The binder covers a patch of a putative quinol monooxygenase from Altererythrobacter where a helical surface runs alongside strands of the target's sheet. The binder, a 71-residue minibinder, meets this patch mainly with three strands of its own. Every structure here, and every gain, loss or tie, is a computed estimate and not a measurement.

Target sequence: MIIVMGYIGLPAAEQDKAMEAISALVSATRQEVGCISYSFARDLLDPDIVRISEEWASEDALKAHGQQPHMAEFGKVAATLGITARALNRYVAGDGVPI

Starting binder: MTPEEALREAKRLARRVEDQAEEQGLEIKGFVSLEDNGNLSVVFMRDTLPVYYKEGTPEEVLEALRELLRR

Co-folded model of the target and the binder:
């Protein structure tokens, strides 16, 4: 399993503009083969941070995700936003165990 | 050149940009689109985030792609 997690800096004023694009990206991504979970979330204590969390069944699923048209559509919108920071990492993980 | 010919050429150049980045250890994906107004747009993505974006006339976008290849 592959976990992707991190955040972007997106000023709160830009987040309303981005909402339709984020919703479209998340909805389409959740339909992809091998997508286990996919979320953008506002940080409760830092209003200018959007946290990103993803779980993918395989490396191949994550690679295919990077080639989807909905990624390009989001990218075009994201390029017009005032994104101030980008920090995303991928991790190879075993199956999740509830805690 | 027609918009469709320009789109085809821009996709070819974008693939070359991808190949050049891969030689430097970077995996990026380029997407080129023909817009309703006749403009081209290009975005290069690294994972979920854009690392380059340009929209303009076909000539402007083709020149931008050629400039990326000259770096």
């Amino acid at each position: 399993m592959i976990i992707v997690m991190g955040y972007i800096g997106l000023p709160a004023a830009e987040q309303d503009k981005a909402m339709e694009a984020i919703s479209a990206l998340v909805s389409a991504t959740r339909q992809e083969v091998g997508c286990i979970s996919y979320s953008f979330a506002r940080d409760l204590l830092d209003p200018d941070i959007v946290r990103i969390s993803e779980e993918w069944a395989s490396e191949d699923a994550l690679k295919a995700h990077g080639q989807q048209p909905h990624m390009a559509e989001f990218g075009k919108v994201a390029a017009t936003l005032g994104i101030t920071a980008r920090a995303l990492n991928r991790y190879v993980a075993g199956d999740g165990v509830p805690i | 050149m027609t918009p469709e010919e320009a789109l085809r050429e821009a996709k070819r150049l974008a693939r070359r940009v991808e190949d050049q980045a891969e030689e430097q250890g970077l995996e990026i994906k380029g997407f080129v689109s023909l817009e309703d107004n006749g403009n081209l747009s290009v975005v290069f993505m690294r994972d979920t985030l854009p690392v380059y974006y340009k929209e303009g006339t076909p000539e402007e976008v083709l020149e931008a792609l050629r400039e990326l290849l000259r770096r």

Substitutions are always in the binder. Each round is compared with the template, the best design up to that point.

Q: Up, down or flat: how does D47F/P50D affect predicted binding?

A: Down. Binder D47, in a loop, only grazes target M71, while P50, on the third strand, rests against target G75, A78 and A79 and makes a backbone hydrogen bond to R86. The variant has no reliable pose. A charge may sit badly among those small nonpolar residues, but this round cannot separate the two substitutions.

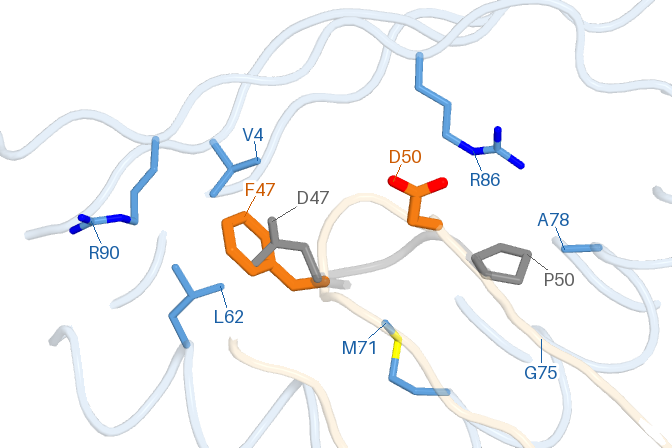
D47F/P50D near target M71, G75, A78 and R86, with old side chains gray, new ones orange and target residues blue. Each close-up shows one of several predicted models, with close polar atoms joined by dashes; some don't hold up in repeat predictions, and the text doesn't count them.

Q: Going by the predictions, should E27H/S41N go into affinity maturation?

A: No; it seems to undermine predicted binding. Binder E27, in a loop, brushes target K63, and S41, on the second strand, hydrogen-bonds to target K76. The variant cannot be placed with confidence, so what either new side chain does is unknown.

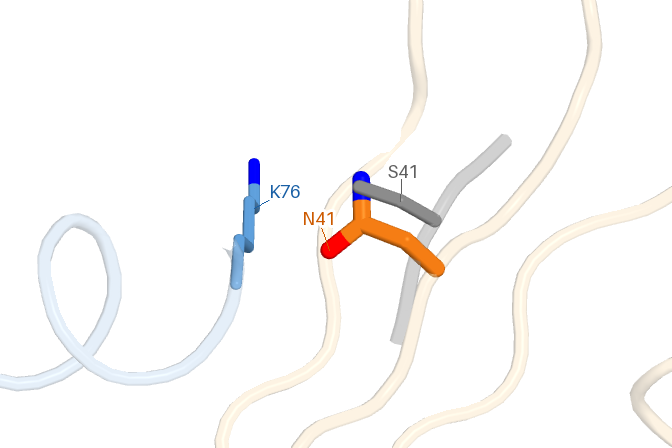
S41N beside target K76.

Q: Is the E35Q variant predicted to be a poorer binder than the template?

A: Yes, poorer. Binder E35, on the first strand, forms a salt bridge with target K76. Glutamine has nearly the same shape but no charge, and no dependable pose emerges, which suggests that the charge matters.

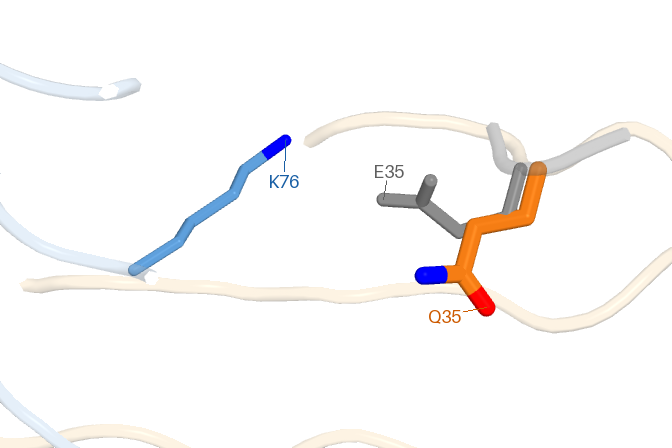
E35Q near target K76, with the variant laid onto the earlier design's pose.

Q: Does S33D/Y53M retain, exceed or fall short of the template's predicted binding?

A: It falls short. Binder S33, on the first strand, hydrogen-bonds to target K76, and Y53, on the third, lies against K76 and A79. Aspartate could in principle pair with the lysine, and methionine lacks tyrosine's broad ring, but the variant's placement is too uncertain to judge either.

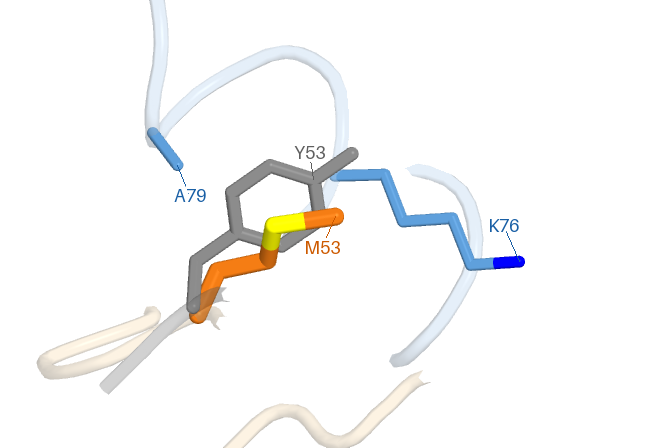
Y53M beside target K76 and A79.

Q: Does V43M/L49Q make the modelled association less stable?

A: Yes, it is predicted to be less stable. Binder V43, on the second strand, sits against target A72 and G75, while L49, on the third, meets I8, R86 and L88. Methionine may crowd the helix, or glutamine may be too polar for its neighbours. With no trustworthy pose, both remain guesses.

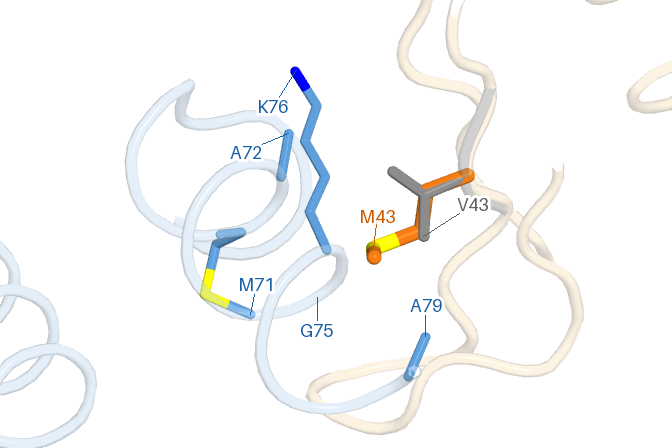
V43M near target A72, G75 and K76, with the variant laid onto the earlier design's pose.

Q: After K29Y/F31H, how well is this binder expected to bind?

A: Probably better than before. Both positions are on the binder's first strand. K29 touches target Q67, whereas Y29 covers G66 as well. F31 lies against Q67, Q68 and A72; H31 gives up Q68 but adds a hydrogen bond to the backbone of G66. Glycine leaves the backbone accessible, which plausibly suits both a flat ring and a hydrogen-bond donor. The pair shares the credit and enters the template.

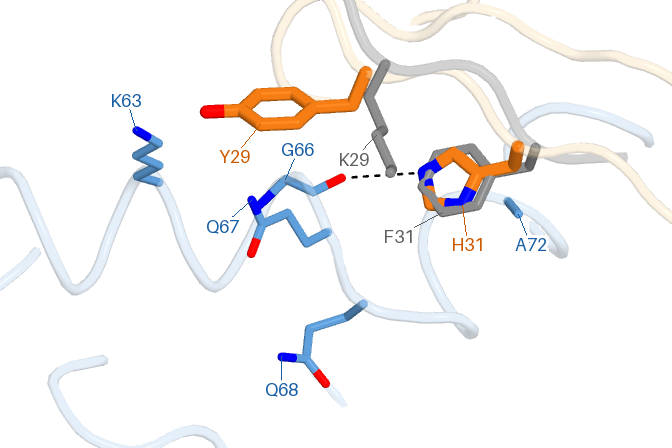
K29Y/F31H near target G66, Q67, Q68 and A72.

Q: Up, down or flat: what does P50D alone do to predicted binding?

A: Down, by a large margin. The variant has no reliable pose, and this time P50D is the only change. Proline fits against target G75, A78 and A79, which offer no charged partner for aspartate. Losing the ring may also loosen the binder's backbone where it hydrogen-bonds to target R86.

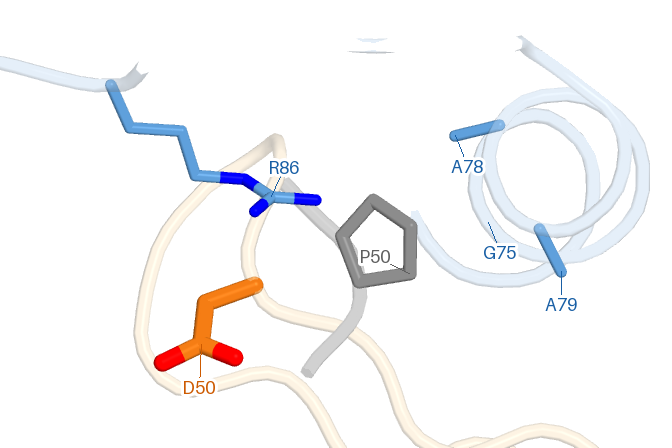
P50D beside target G75, A78, A79 and R86.

Q: Going by the predictions, should E27R be carried forward?

A: It is optional; predicted binding seems unaffected. Binder E27 hardly reaches target K63. R27 lies against it and forms a salt bridge with target E59, but also brings its positive charge close to K63 and R90, so attraction and repulsion may cancel. Contacts also shuffle around binder M45 and T48. The template keeps E27.

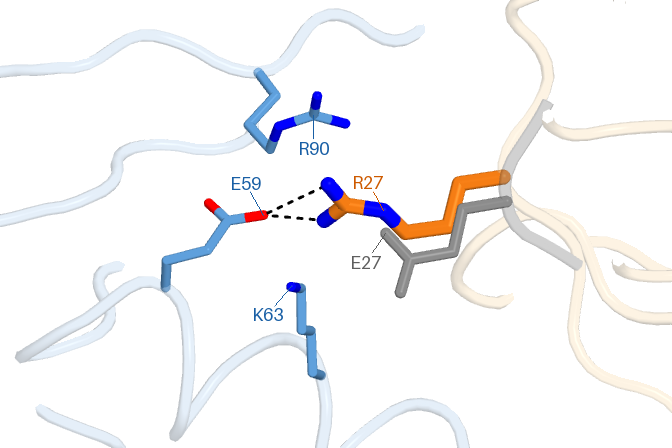
E27R among target E59, K63 and R90.

Q: Is E35Y/P50D predicted to be a poorer binder than the template?

A: Yes, far poorer. It removes both the acid that pairs with target K76 and the proline that fits against G75, A78 and A79, and no credible pose remains. P50D causes a large drop by itself, so this says little about tyrosine at binder position 35.

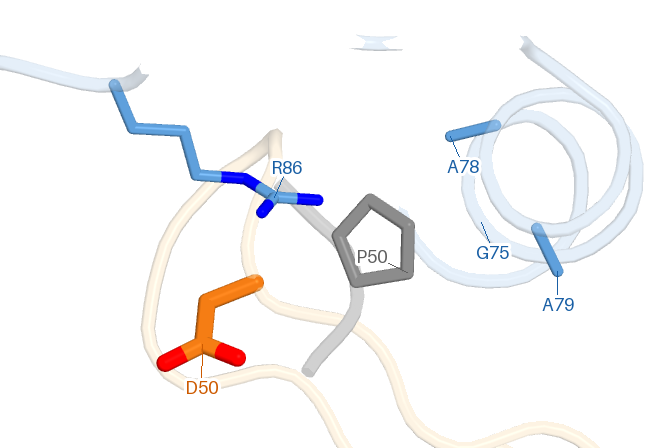
P50D near target G75, A78, A79 and R86.

Q: Does H31Q retain, exceed or fall short of the template's predicted binding?

A: It falls short. Binder H31 hydrogen-bonds to the backbone of target G66 and leans on Q67 and A72. Q31 keeps A72 but bonds to the backbone of Q67 and Q68 instead, and binder T48 loses touch with target F74. Hydrogen bonding alone seems insufficient; the ring and its particular partner probably matter.

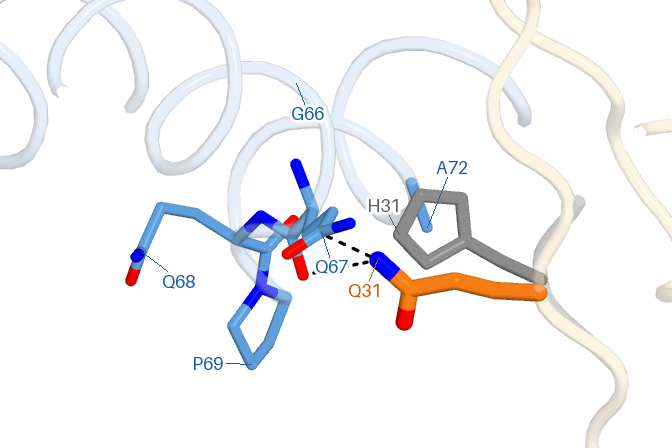
H31Q near target G66, Q67, Q68 and A72.

Q: Does E35K make the modelled association less stable?

A: Yes, it is predicted to be less stable. The salt bridge to target K76 disappears, and binder K35 finds no lasting contact, as one might expect of a lysine facing another lysine. A new bridge from binder E27 to target R90 does not make up the loss.

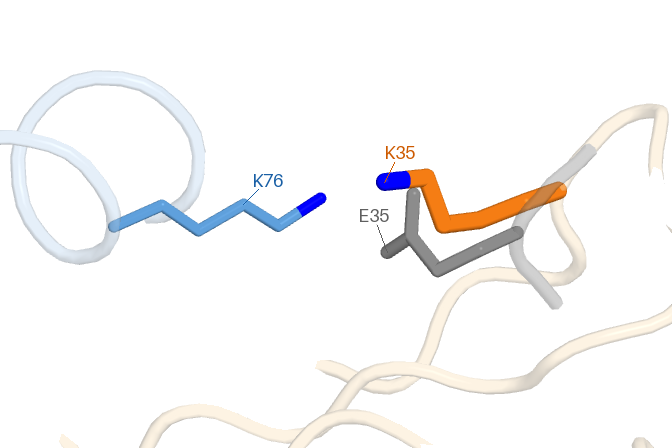
E35K near target K76.

Q: After T48V, how well is this binder expected to bind?

A: Probably better than before. In the template, binder T48, a loop residue, hydrogen-bonds to target Y38 and E54 and touches F40 and F74. Valine swaps the hydroxyl for a methyl, losing those bonds but contacting I8 as well as both phenylalanines. This pocket between sheet and helix apparently prefers nonpolar filling.

The neighbours adjust too. Binder E27 pairs with target R90, L49 moves from R86 to A85, M45 leaves M71, and P50 loses its backbone bond to R86. V48 joins the template.

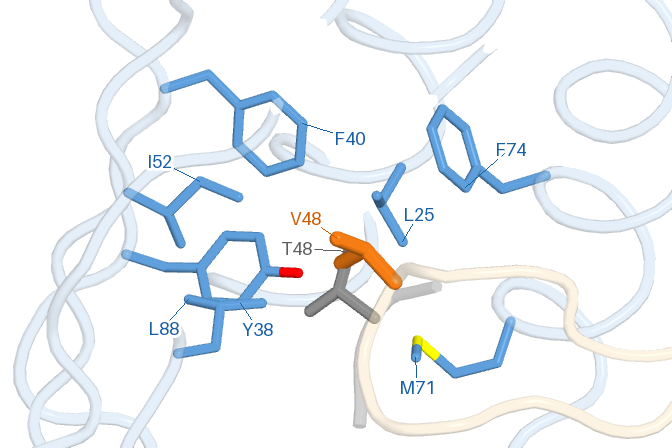
T48V among target Y38, F40, I52 and F74.

Q: Up, down or flat: how does S33I/L49I affect predicted binding?

A: Up. Binder I33 trades serine's hydrogen bond to target K76 for packing against that residue. I49 keeps leucine's contacts with target I8 and A85 and adds I83. Meanwhile binder S41 loses its own bond to K76, V43 leaves A72 and P50 leaves G75. Isoleucine suits strands, and its nonpolar contacts may outweigh these losses, though neither substitution is tested alone. Both enter the template.

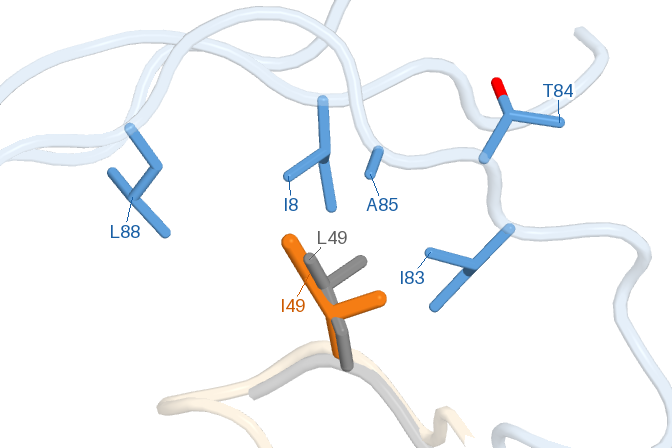
L49I beside target I8, I83 and A85.

Q: Going by the predictions, should S41T/M45V be carried forward?

A: No; it seems to undermine predicted binding severely. On the binder's second strand, T41 makes fuller contact with target K76 than S41 does. However, M45 lies over target G75, while the shorter V45 only skims M71. Binder D47 also loses target L88, and P50 loses A79. Methionine's reach may help seat this region, although threonine could share the blame.

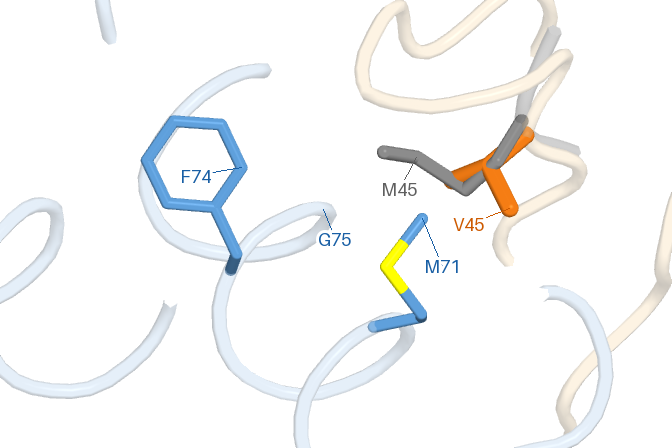
M45V near target M71, F74 and G75.

Q: Is I49S predicted to be a poorer binder than the template?

A: Yes, poorer. Binder I49 nestles against target I8, I83 and A85. Serine abandons all three to touch and hydrogen-bond with R86, while binder V43 regains target A72. As at position 48, a polar bond looks like a poor exchange for nonpolar packing.

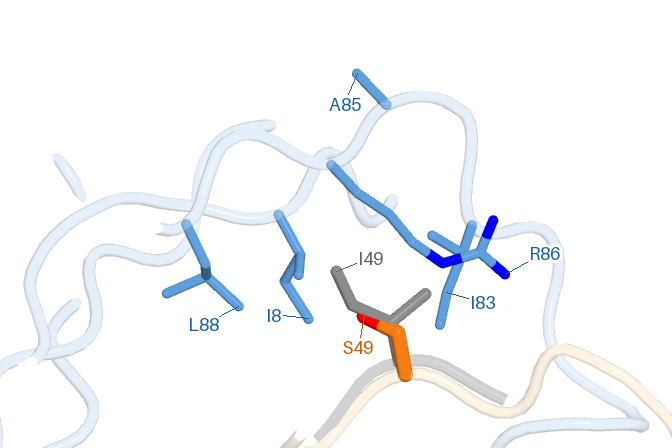
I49S among target I8, I83, A85 and R86.

Q: On the current template, does E35Q retain, exceed or fall short of the predicted binding?

A: It falls short. This time the complex can be placed, and binder Q35 makes no persistent contact where E35 bridges to target K76. Together with E35K, this points to a need for negative charge here.

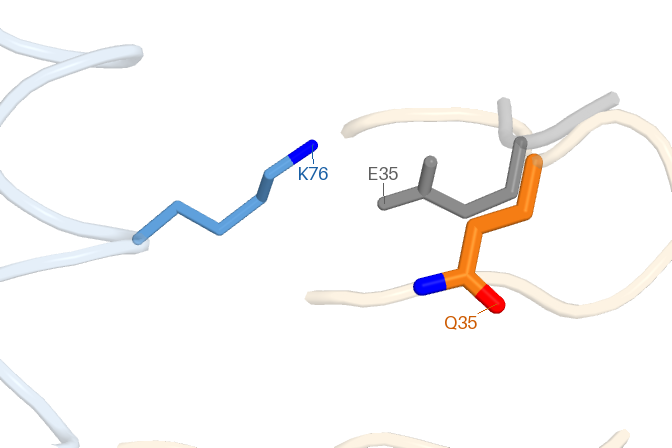
E35Q beside target K76.

Q: Does E27D/Y29T make the modelled association less stable?

A: Yes, it is predicted to be less stable. Binder D27 keeps the charge of E27 but loses its bridge to target R90, presumably through shorter reach. Y29 spreads across target K63, G66 and Q67, whereas T29 just grazes the last two. Either shortening could explain the drop.

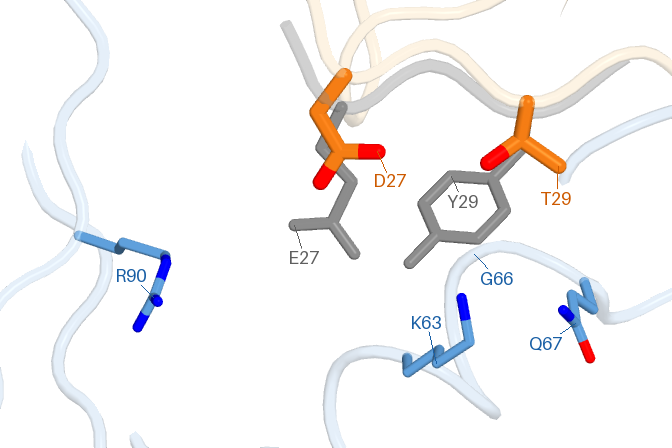
E27D/Y29T near target K63, G66, Q67 and R90.

Q: After H31V/V48W, how well is this binder expected to bind?

A: Probably far less well than before. Valine at binder position 31 cannot reproduce histidine's hydrogen bond to target G66, and tryptophan may be too bulky for the pocket where V48 meets target F40. No convincing pose is found, and the two effects cannot be separated.

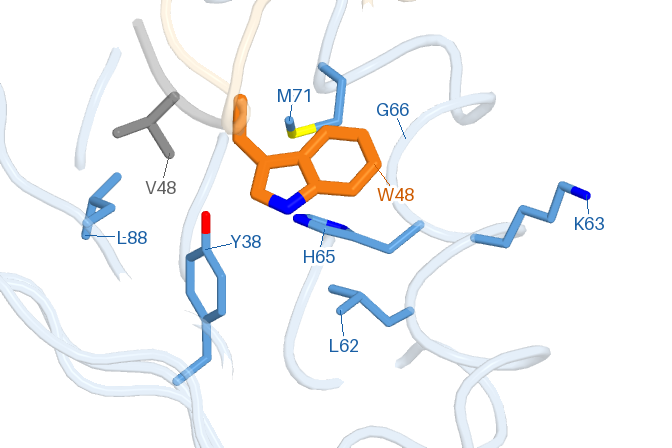
V48W near target Y38, L62, M71 and L88.

Q: Up, down or flat: how does G56V affect predicted binding?

A: Up. Binder position 56, on the third strand, has no steady contact with the target before or after. Elsewhere, binder P50 regains target G75, while I33 leaves K76 and V43 leaves G75. These contacts do not explain the gain. Valine favors strands more than glycine does and may steady the binder's fold. V56 joins the template.

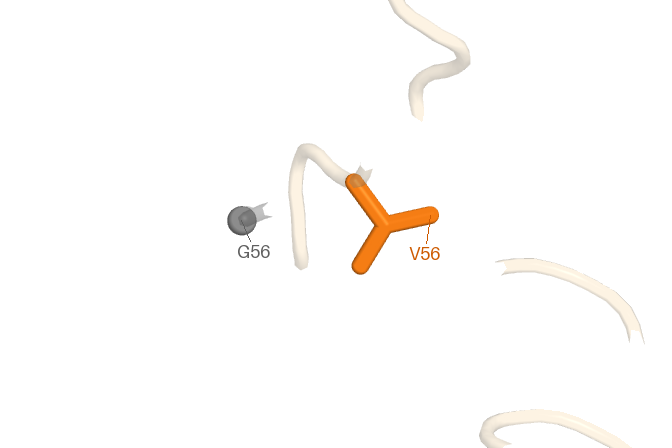
G56V, with no target residue close enough to be drawn.

The best design overall carries K29Y/F31H/S33I/T48V/L49I/G56V. It is predicted to bind far better than the starting binder, and its interface is modelled with confidence.

Final binder: MTPEEALREAKRLARRVEDQAEEQGLEIYGHVILEDNGNLSVVFMRDVIPVYYKEVTPEEVLEALRELLRR

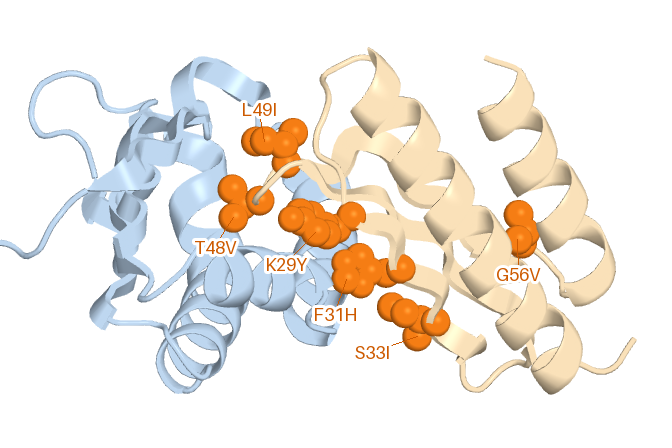
The final complex, with the target pale blue, the binder pale orange and the side chains that differ from the start as orange spheres.

Against this target, the predictions favor a compact nonpolar run at binder positions 48 to 50: valine against target I8, F40 and F74, isoleucine against I8 and A85, and proline against G75, A78 and A79. They also favor glutamate at 35 to pair with target K76, and histidine at 31 to bond with the backbone of G66. Tyrosine at 29 and methionine at 45 appear useful for covering the helical surface, though they are only changed alongside other positions. Binder V43 and Y53 complete the packing around target K76. Position 27 accepts glutamate or arginine, and valine is preferred to glycine at 56, away from the interface.

The predictions argue against aspartate at 50, serine at 49, glutamine at 31, and removing or reversing the charge at 35. Great bulk at 48 is suspect, but not tested alone. At 48 and 49, they favor a close nonpolar fit even at the cost of hydrogen bonds.